The target is an OmpA-like domain-containing protein from Acidomonas methanolica, or possibly one domain of it. The site addressed here, by a nanobody, combines strands and loops and mixes charged side chains with hydrophobic ones. All structures and binding effects are computed, not measured, and may be mistaken.

Target sequence: MTPPDVPPQPPAPVVIPPPAVAVQTYPPVPPTPVKPVAGAPGSAETEPDGMRLTFGSGSANLNPASLDALTALAKTLATEPTRRISLLAYAAGSEDDRSTSRRVALARALTVRAVLVNEGVATTRIYPRAIGLPPHGDASTPDRLDLIASGTVPAGPEQAQFGAVPPSSPAKATP

Starting nanobody: QVQLVESGGGLVQPGRSLRLSCAASGYKFDVFRMAWYRQAPGKQRELVASIFSFGYTNYADSVKGRFTISRDNGKNTVYLQMNSLKPEDTAVYYCNVGSEKYWGQGTQVTVSS

Here is the predicted structure of the unmutated complex.
């Protein structure tokens, strides 16, 4: 008799969110310009390698400040053609209705993708991930999107890093 | 001139802990991603952990659950708490900031009996 590999009760909830569905980018006619929504809740925290956007409940609307910050980052990313951009989108909601949270997260990812595309970021560089509910134990606000720009592995200190010029503003220092 | 200075490395027995610090000077990095990489002899440098200014963290699979990255923007410093150290964690650990140009000189971590 082979021992069972399955425990006698369902495992404790494996609070690993399902993998976000990879959204294929379509290159149709250019996306409709994203319009800011005055008074929409939310904020943008920008750095050269990424951004955290927060949103009002159930909403993908961007207030003017958030749209301006995102547009500025998008223009910088358009000048950096080798960088990949992950859009990790989340939404508050109930564990009993994960599809609603995933749909809100998708709307957020597609809104941000449209801003990137309209500023010249190639669709093949953008990886939207509509995660929906955040993983268990995530202390960050659930109504958010994290934009993570990655690319080549940084050169190591074994090369001439001495005397390097400090980074300028949060917008990437241009070569 | 920008400098990143690592400290906290050393020789420890397996199962013990170390806390690495990386103090940045010459510029304020509170809006930049900070990271720890490591390189063992004869191996390629690998990302250990990274932390964005807004709190997003990422870890190599080999260190998840044992290592914790954190930052103190007021002190312009990033930390790596390394618990349950194993001999395979032996490497030079490097602090890195944002774009690929800014590295510390490294701090040696050796885990052996």
């Amino acid at each position: 008799m082979t021992p069972p590999d399955v425990p006698p009760q369902p495992p404790a909830p494996v609070v690993i969110p399902p993998p976000a569905v990879a959204v294929q980018t379509y290159p149709p006619v250019p996306p409709t310009p994203v319009k800011p929504v005055a008074g929409a809740p939310g904020s943008a925290e920008t750095e050269p390698d990424g951004m955290r956007l927060t949103f009002g409940s159930g909403s993908a609307n961007l207030n003017p400040a958030s749209l301006d910050a995102l547009t500025a980052l998008a223009k910088t990313l358009a000048t950096e053609p080798t960088r990949r951009i992950s859009l990790l989108a989340y939404a508050a909601g109930s564990e009993d209705d994960r599809s609603t949270s995933r749909r809100v997260a998708l709307a957020r990812a597609l809104t941000v993708r449209a801003v990137l595309v309209n500023e010249g970021v190639a669709t093949t560089r953008i990886y939207p991930r509509a995660i929906g509910l955040p993983p268990h134990g995530d202390a960050s606000t659930p109504d958010r999107l994290d934009l993570i720009a990655s690319g080549t592995v940084p050169a190591g200190p074994e090369q001439a890093q001495f005397g390097a010029v400090p980074p300028s503003s949060p917008a990437k220092a241009t070569p | 001139q920008v400098q990143l200075v690592e400290s906290g490395g050393g020789l420890v027995q397996p199962g013990r802990s170390l806390r690495l610090s990386c103090a940045a000077s010459g510029y304020k990095f509170d809006v930049f991603r900070m990271a720890w990489y490591r390189q063992a002899p004869g191996k390629q440098r690998e990302l250990v952990a990274s932390i964005f200014s807004f709190g997003y963290t990422n870890y190599a699979d080999s260190v998840k659950g044992r290592f914790t990255i954190s930052r103190d923007n007021g002190k312009n410093t990033v930390y790596l708490q390394m618990n349950s150290l194993k001999p395979e964690d032996t490497a030079v650990y490097y602090c890195n900031v944002g774009s690929e140009k800014y590295w510390g000189q490294g701090t040696q971590v050796t885990v052996s009996s």

Numbering runs sequentially along each chain and follows no antibody scheme. At the outset, the nanobody's CDR1 and CDR2 loops meet the target's strand and loop residues from Glu45 to Arg52, along with Leu88 and Ile148. Each step alters the template, meaning the best nanobody so far, and is judged against it.

## Step 1: position 32

Changing phenylalanine 32 to tyrosine in CDR1 is predicted to be helpful. Both rings lie against the target's Pro48, a natural partner for an aromatic face. The pose shifts, but the added hydroxyl shows no new bond that would explain the gain. Tyr32 enters the template.

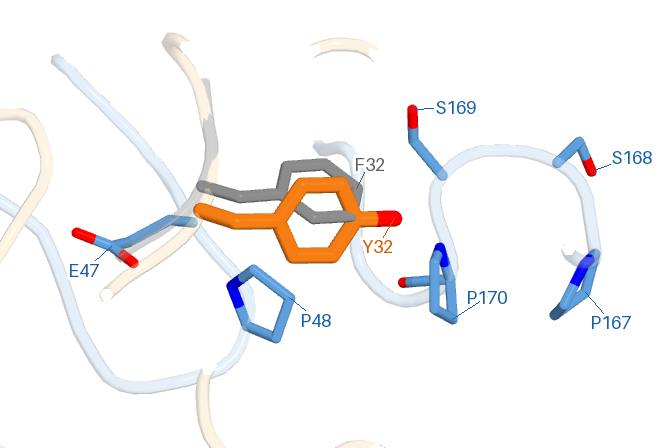
Phenylalanine 32 to tyrosine near the target's Glu47, Pro48 and Pro167 to Pro170, with the old side chain gray, the new one orange and target residues blue. These views use one predicted model apiece and draw its polar contacts as dashes; the text goes by what most predictions agree on, which may be fewer bonds.

## Step 2: positions 32 and 56

Tyrosine 32 to lysine, together with tyrosine 56 to lysine in CDR2, brings a large predicted loss. No reliable complex emerges. In the template, Tyr32 covers the target's Pro48, and Tyr56 its Leu88 and Ile148. Flexible, charged lysines probably suit these nonpolar surfaces poorly, though neither substitution can be blamed individually. Both tyrosines stay.

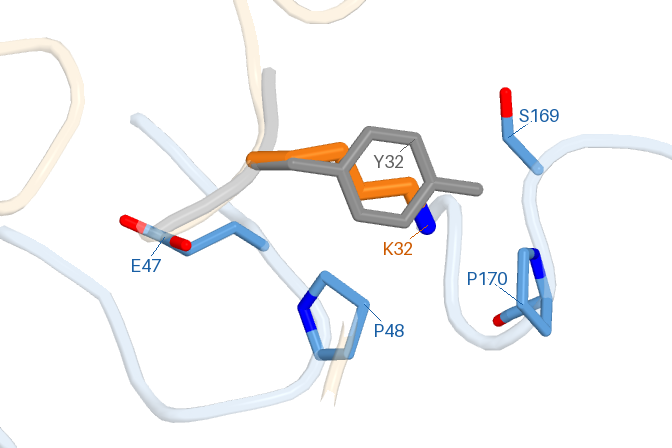
Tyrosine 32 to lysine, overlaid on the template's pose, near the target's Glu47, Pro48, Ser169 and Pro170.

## Step 3: position 102

Replacing tyrosine 102 with methionine in CDR3 is predicted to be harmless, with no clear benefit. The tyrosine rests against the target's Pro166 and Pro167, whereas the methionine, in a shifted pose, meets Phe162. One hydrophobic contact seems to compensate for another. The template keeps Tyr102.

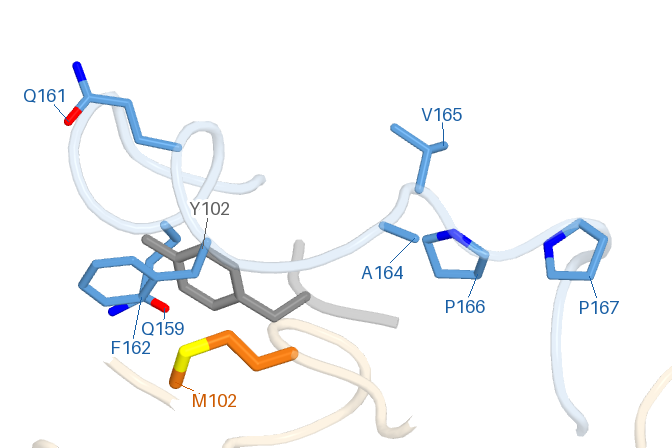
Tyrosine 102 to methionine, with the target's Phe162, Pro166, Pro167 and neighbors.

## Step 4: position 31

Valine 31 to lysine in CDR1 gives a predicted gain. Either residue only grazes the target's Glu47 and Pro48, and the pose shifts. A positive charge may suit this acidic neighborhood, but Lys31 forms no salt bridge, so the contacts leave the gain unexplained. Lys31 is carried forward.

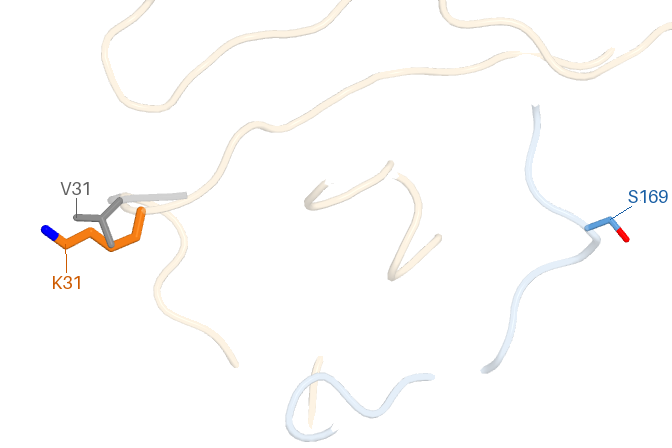
Valine 31 to lysine, near the target's Ser169.

## Step 5: position 54

In CDR2, phenylalanine 54 to serine is predicted to be very harmful. The template's Phe54 nestles among the target's Glu45, Glu47, Gly50, Met51, Arg52 and Ile148, with a backbone hydrogen bond to Arg52. With serine, the nanobody cannot be placed reliably, probably because so small a side chain leaves that surface uncovered. Phe54 stays.

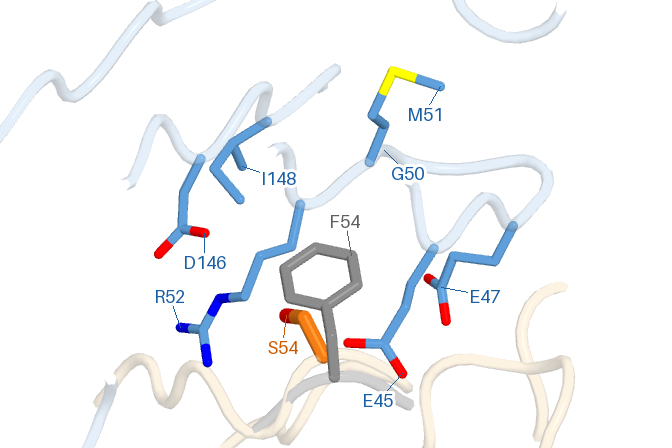
Phenylalanine 54 to serine, overlaid on the template's pose, among target residues including Glu47, Met51, Arg52 and Ile148.

## Step 6: position 54

A large predicted loss follows from phenylalanine 54 to tyrosine. The ring survives, yet no dependable pose is found. The space by the target's Met51, Arg52 and Ile148 may lack room for a hydroxyl, or a partner to repay its loss of water. Aromatic character alone appears insufficient, and the template is unchanged.

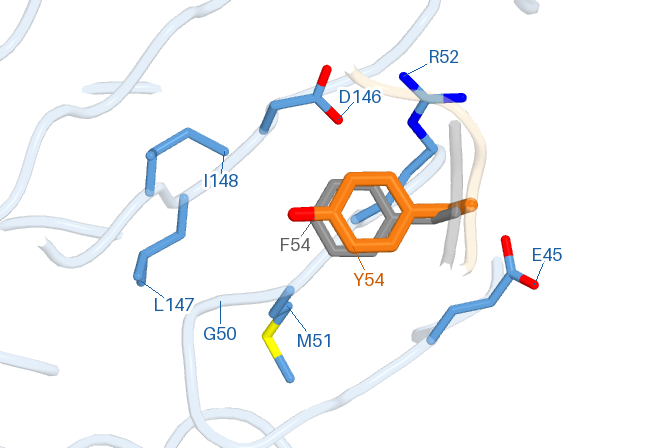
Phenylalanine 54 to tyrosine, overlaid on the template's pose, near the target's Met51, Arg52 and Asp146 to Ile148.

## Step 7: position 53

Serine 53 to glutamine, also in CDR2, is predicted to be strongly harmful. Ser53 holds the target's Glu47 through both backbone and side-chain hydrogen bonding, while the variant has no credible placement. Glutamine can donate hydrogen bonds too, but is probably too long for this close geometry. Ser53 is retained.

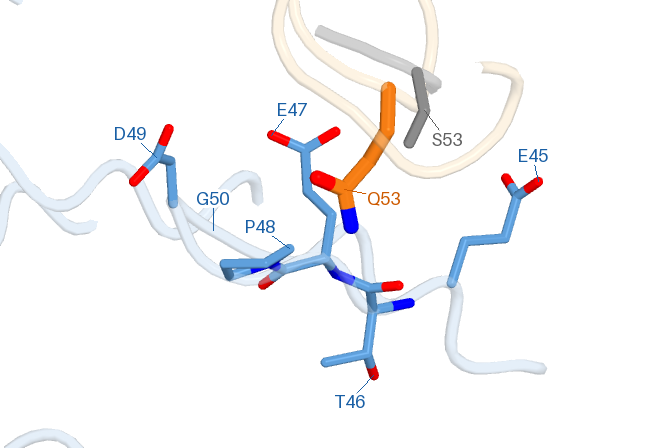
Serine 53 to glutamine, overlaid on the template's pose, beside the target's Glu45 to Gly50.

## Step 8: position 53

For serine 53 to phenylalanine, the predicted loss is large. The ring lies along the target's Glu45, Thr46 and Glu47, and the backbone bond to Glu47 persists, but the hydroxyl's bond is gone. The pose shifts, and the nanobody's Arg33 loses its salt bridge to the target's Asp49. Added packing seems a poor exchange for these polar contacts, and serine remains.

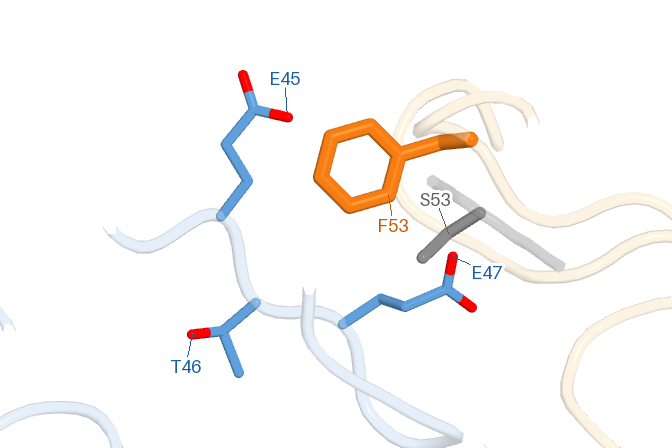
Serine 53 to phenylalanine, with the target's Glu45, Thr46 and Glu47.

## Step 9: position 56

Substituting tyrosine 56 to serine is predicted to be very harmful. Serine gains a hydrogen bond to the target's Asp146 but gives up the ring's contact with Leu88 and Ile148. In the shifted pose, the nanobody's Phe54 also leaves Ile148, suggesting that the neighboring rings work together to cover this hydrophobic patch. Tyr56 is kept.

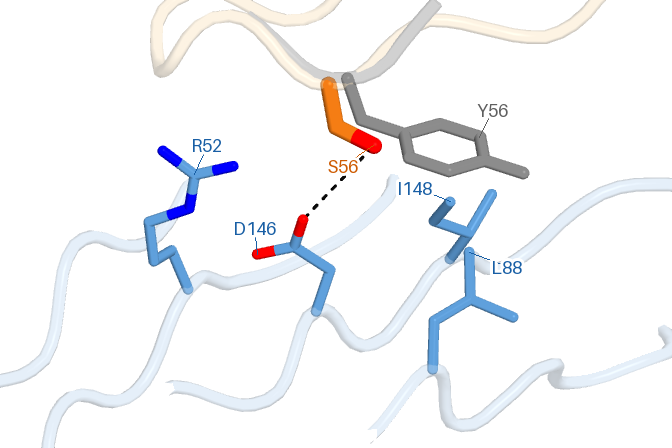
Tyrosine 56 to serine, with the target's Arg52, Leu88, Asp146 and Ile148.

## Step 10: position 53

Serine 53 to aspartate produces a predicted loss. The nanobody adopts a different pose, in which Asp53 forms a salt bridge with the target's Arg52 and a hydrogen bond with Ser140. The bonds to Glu47 disappear, plausibly because the like charges repel. The template retains serine.

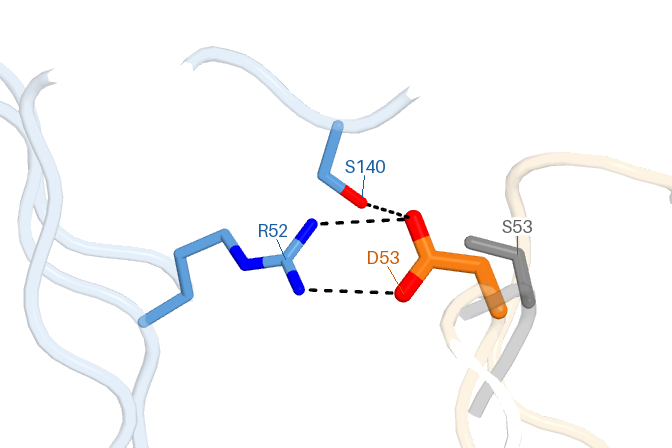
Serine 53 to aspartate, with the old binder overlaid on the new pose, near the target's Arg52 and Ser140.

## Step 11: position 52

Turning phenylalanine 52 to glycine in CDR2 is predicted to be severely harmful. The template's ring spans the target's Glu47, Asp49 and Ile148, and without it no trustworthy complex forms. Glycine removes that packing and may also loosen the loop. The substitution is dropped.

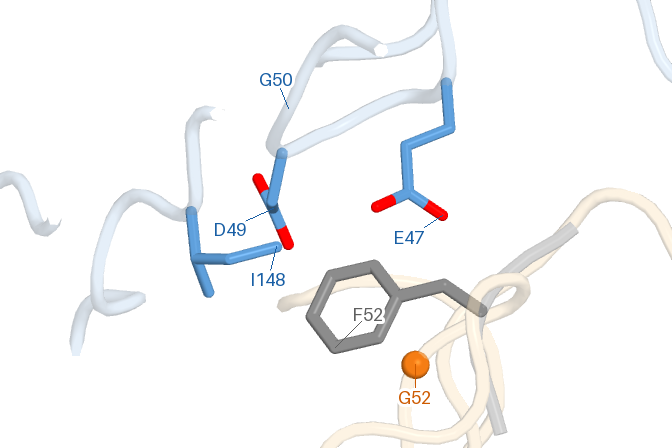
Phenylalanine 52 to glycine, with the target's Glu47, Asp49, Gly50 and Ile148.

## Step 12: position 27

Tyrosine 27 to threonine in CDR1 is predicted to be harmless, leaving the design about level. Neither residue touches the target steadily. As the pose shifts, the nanobody's Asn58 hydrogen-bonds to the target's Thr174, Tyr94 meets Val165 and Glu100 meets Thr152, while Arg33's salt bridge to Asp49 breaks. These indirect changes may cancel out. Tyr27 stays.

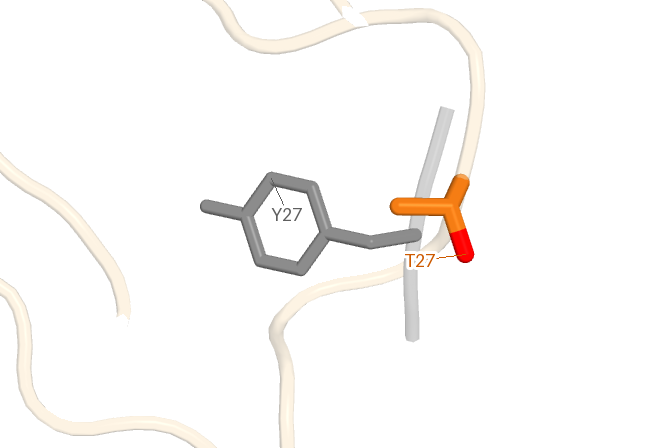
Tyrosine 27 to threonine, with the old binder overlaid on the new pose and no target residue close enough to draw.

## Step 13: position 54

With phenylalanine 54 to aspartate comes a large predicted loss. No convincing pose remains. Aspartate forfeits the ring's broad contact and would bring negative charge near the target's Glu45 and Glu47, which nearby Arg52 apparently cannot offset. Phenylalanine remains in the template.

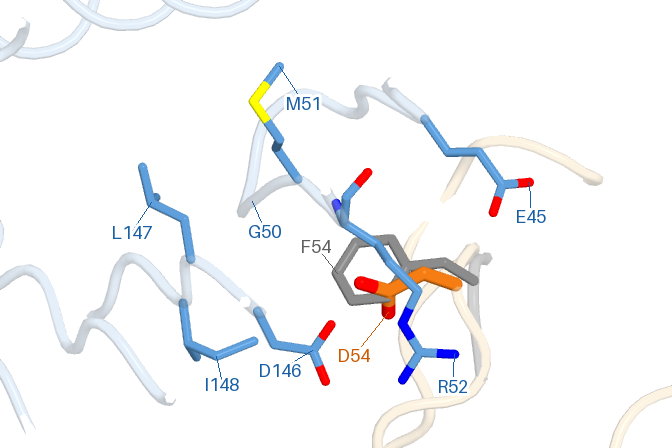
Phenylalanine 54 to aspartate, overlaid on the template's pose, near target residues including Glu45, Arg52, Asp146 and Ile148.

## Step 14: positions 27 and 54

Combining tyrosine 27 to leucine with phenylalanine 54 to threonine is predicted to be very harmful. The complex again has no reliable arrangement. The effects are not separated, but the likelier cause is losing Phe54, since the template's Tyr27 has no steady target contact and tolerates threonine. Neither substitution is kept.

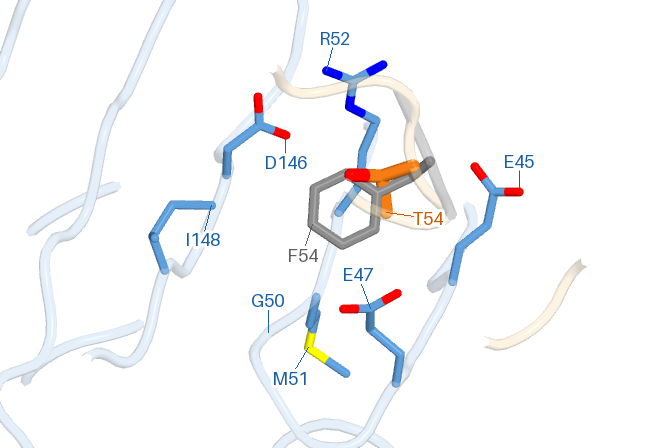
Phenylalanine 54 to threonine, overlaid on the template's pose, among target residues including Glu47, Met51, Arg52 and Ile148.

## Step 15: positions 52 and 101

Phenylalanine 52 to tyrosine, paired with lysine 101 to leucine in CDR3, yields a predicted gain. Tyr52 preserves the ring's contacts with the target's Glu47, Asp49 and Ile148. Where Lys101 had no steady partner, Leu101 lies against Glu158 and Phe162 in a target helix, a fitting place for a nonpolar side chain.

The pose shifts: the nanobody's Val97 also reaches Phe162, Tyr32 hydrogen-bonds to the target's Gln161, and Ser99 to its Arg83. Arg33 loses its salt bridge to Asp49. Engaging the helix may explain the gain, but neither substitution is tested alone. Both are adopted.

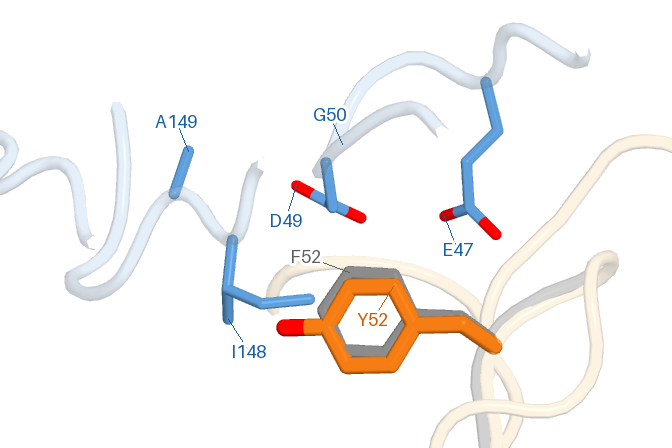
Phenylalanine 52 to tyrosine, with the target's Glu47, Asp49, Gly50, Ile148 and Ala149.

## What the target wants

The best design carries Lys31, Tyr32, Tyr52 and Leu101. It shows a large predicted gain over the start, with a confidently modelled interface.

Final nanobody: QVQLVESGGGLVQPGRSLRLSCAASGYKFDKYRMAWYRQAPGKQRELVASIYSFGYTNYADSVKGRFTISRDNGKNTVYLQMNSLKPEDTAVYYCNVGSELYWGQGTQVTVSS

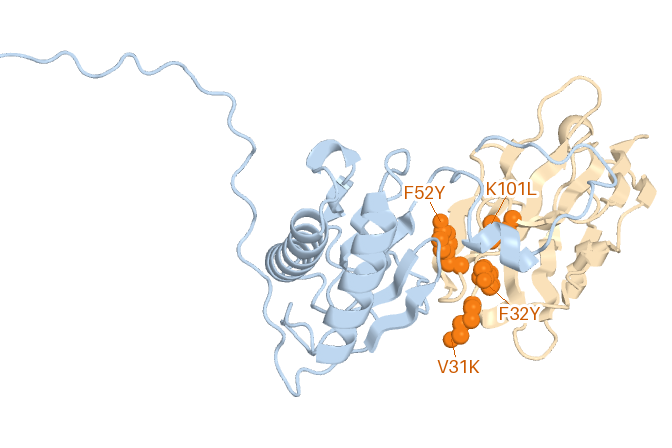
The final complex, with the target pale blue, the nanobody pale orange and side chains that differ from the start as orange spheres.

The predictions favor a CDR2 core of aromatic rings around one small hydrogen-bond donor. Position 52 takes phenylalanine or tyrosine against the target's Ile148 and its acidic neighbors. Position 53 prefers serine for Glu47. Position 54 accepts only phenylalanine among the residues tried, and position 56 favors tyrosine over the target's Leu88 and Ile148.

Around that core, they favor Lys31 at the edge and Tyr32 against the target's Pro48. In the final model, the nanobody's Val2, Tyr27, Tyr32, Val97, Leu101 and Tyr102 gather around the target's Phe162, suggesting a further patch for hydrophobic side chains. The predictions argue against stripping the CDR2 rings, adding a hydroxyl at 54, or putting bulk or negative charge at 53, even where a new polar bond appears in return.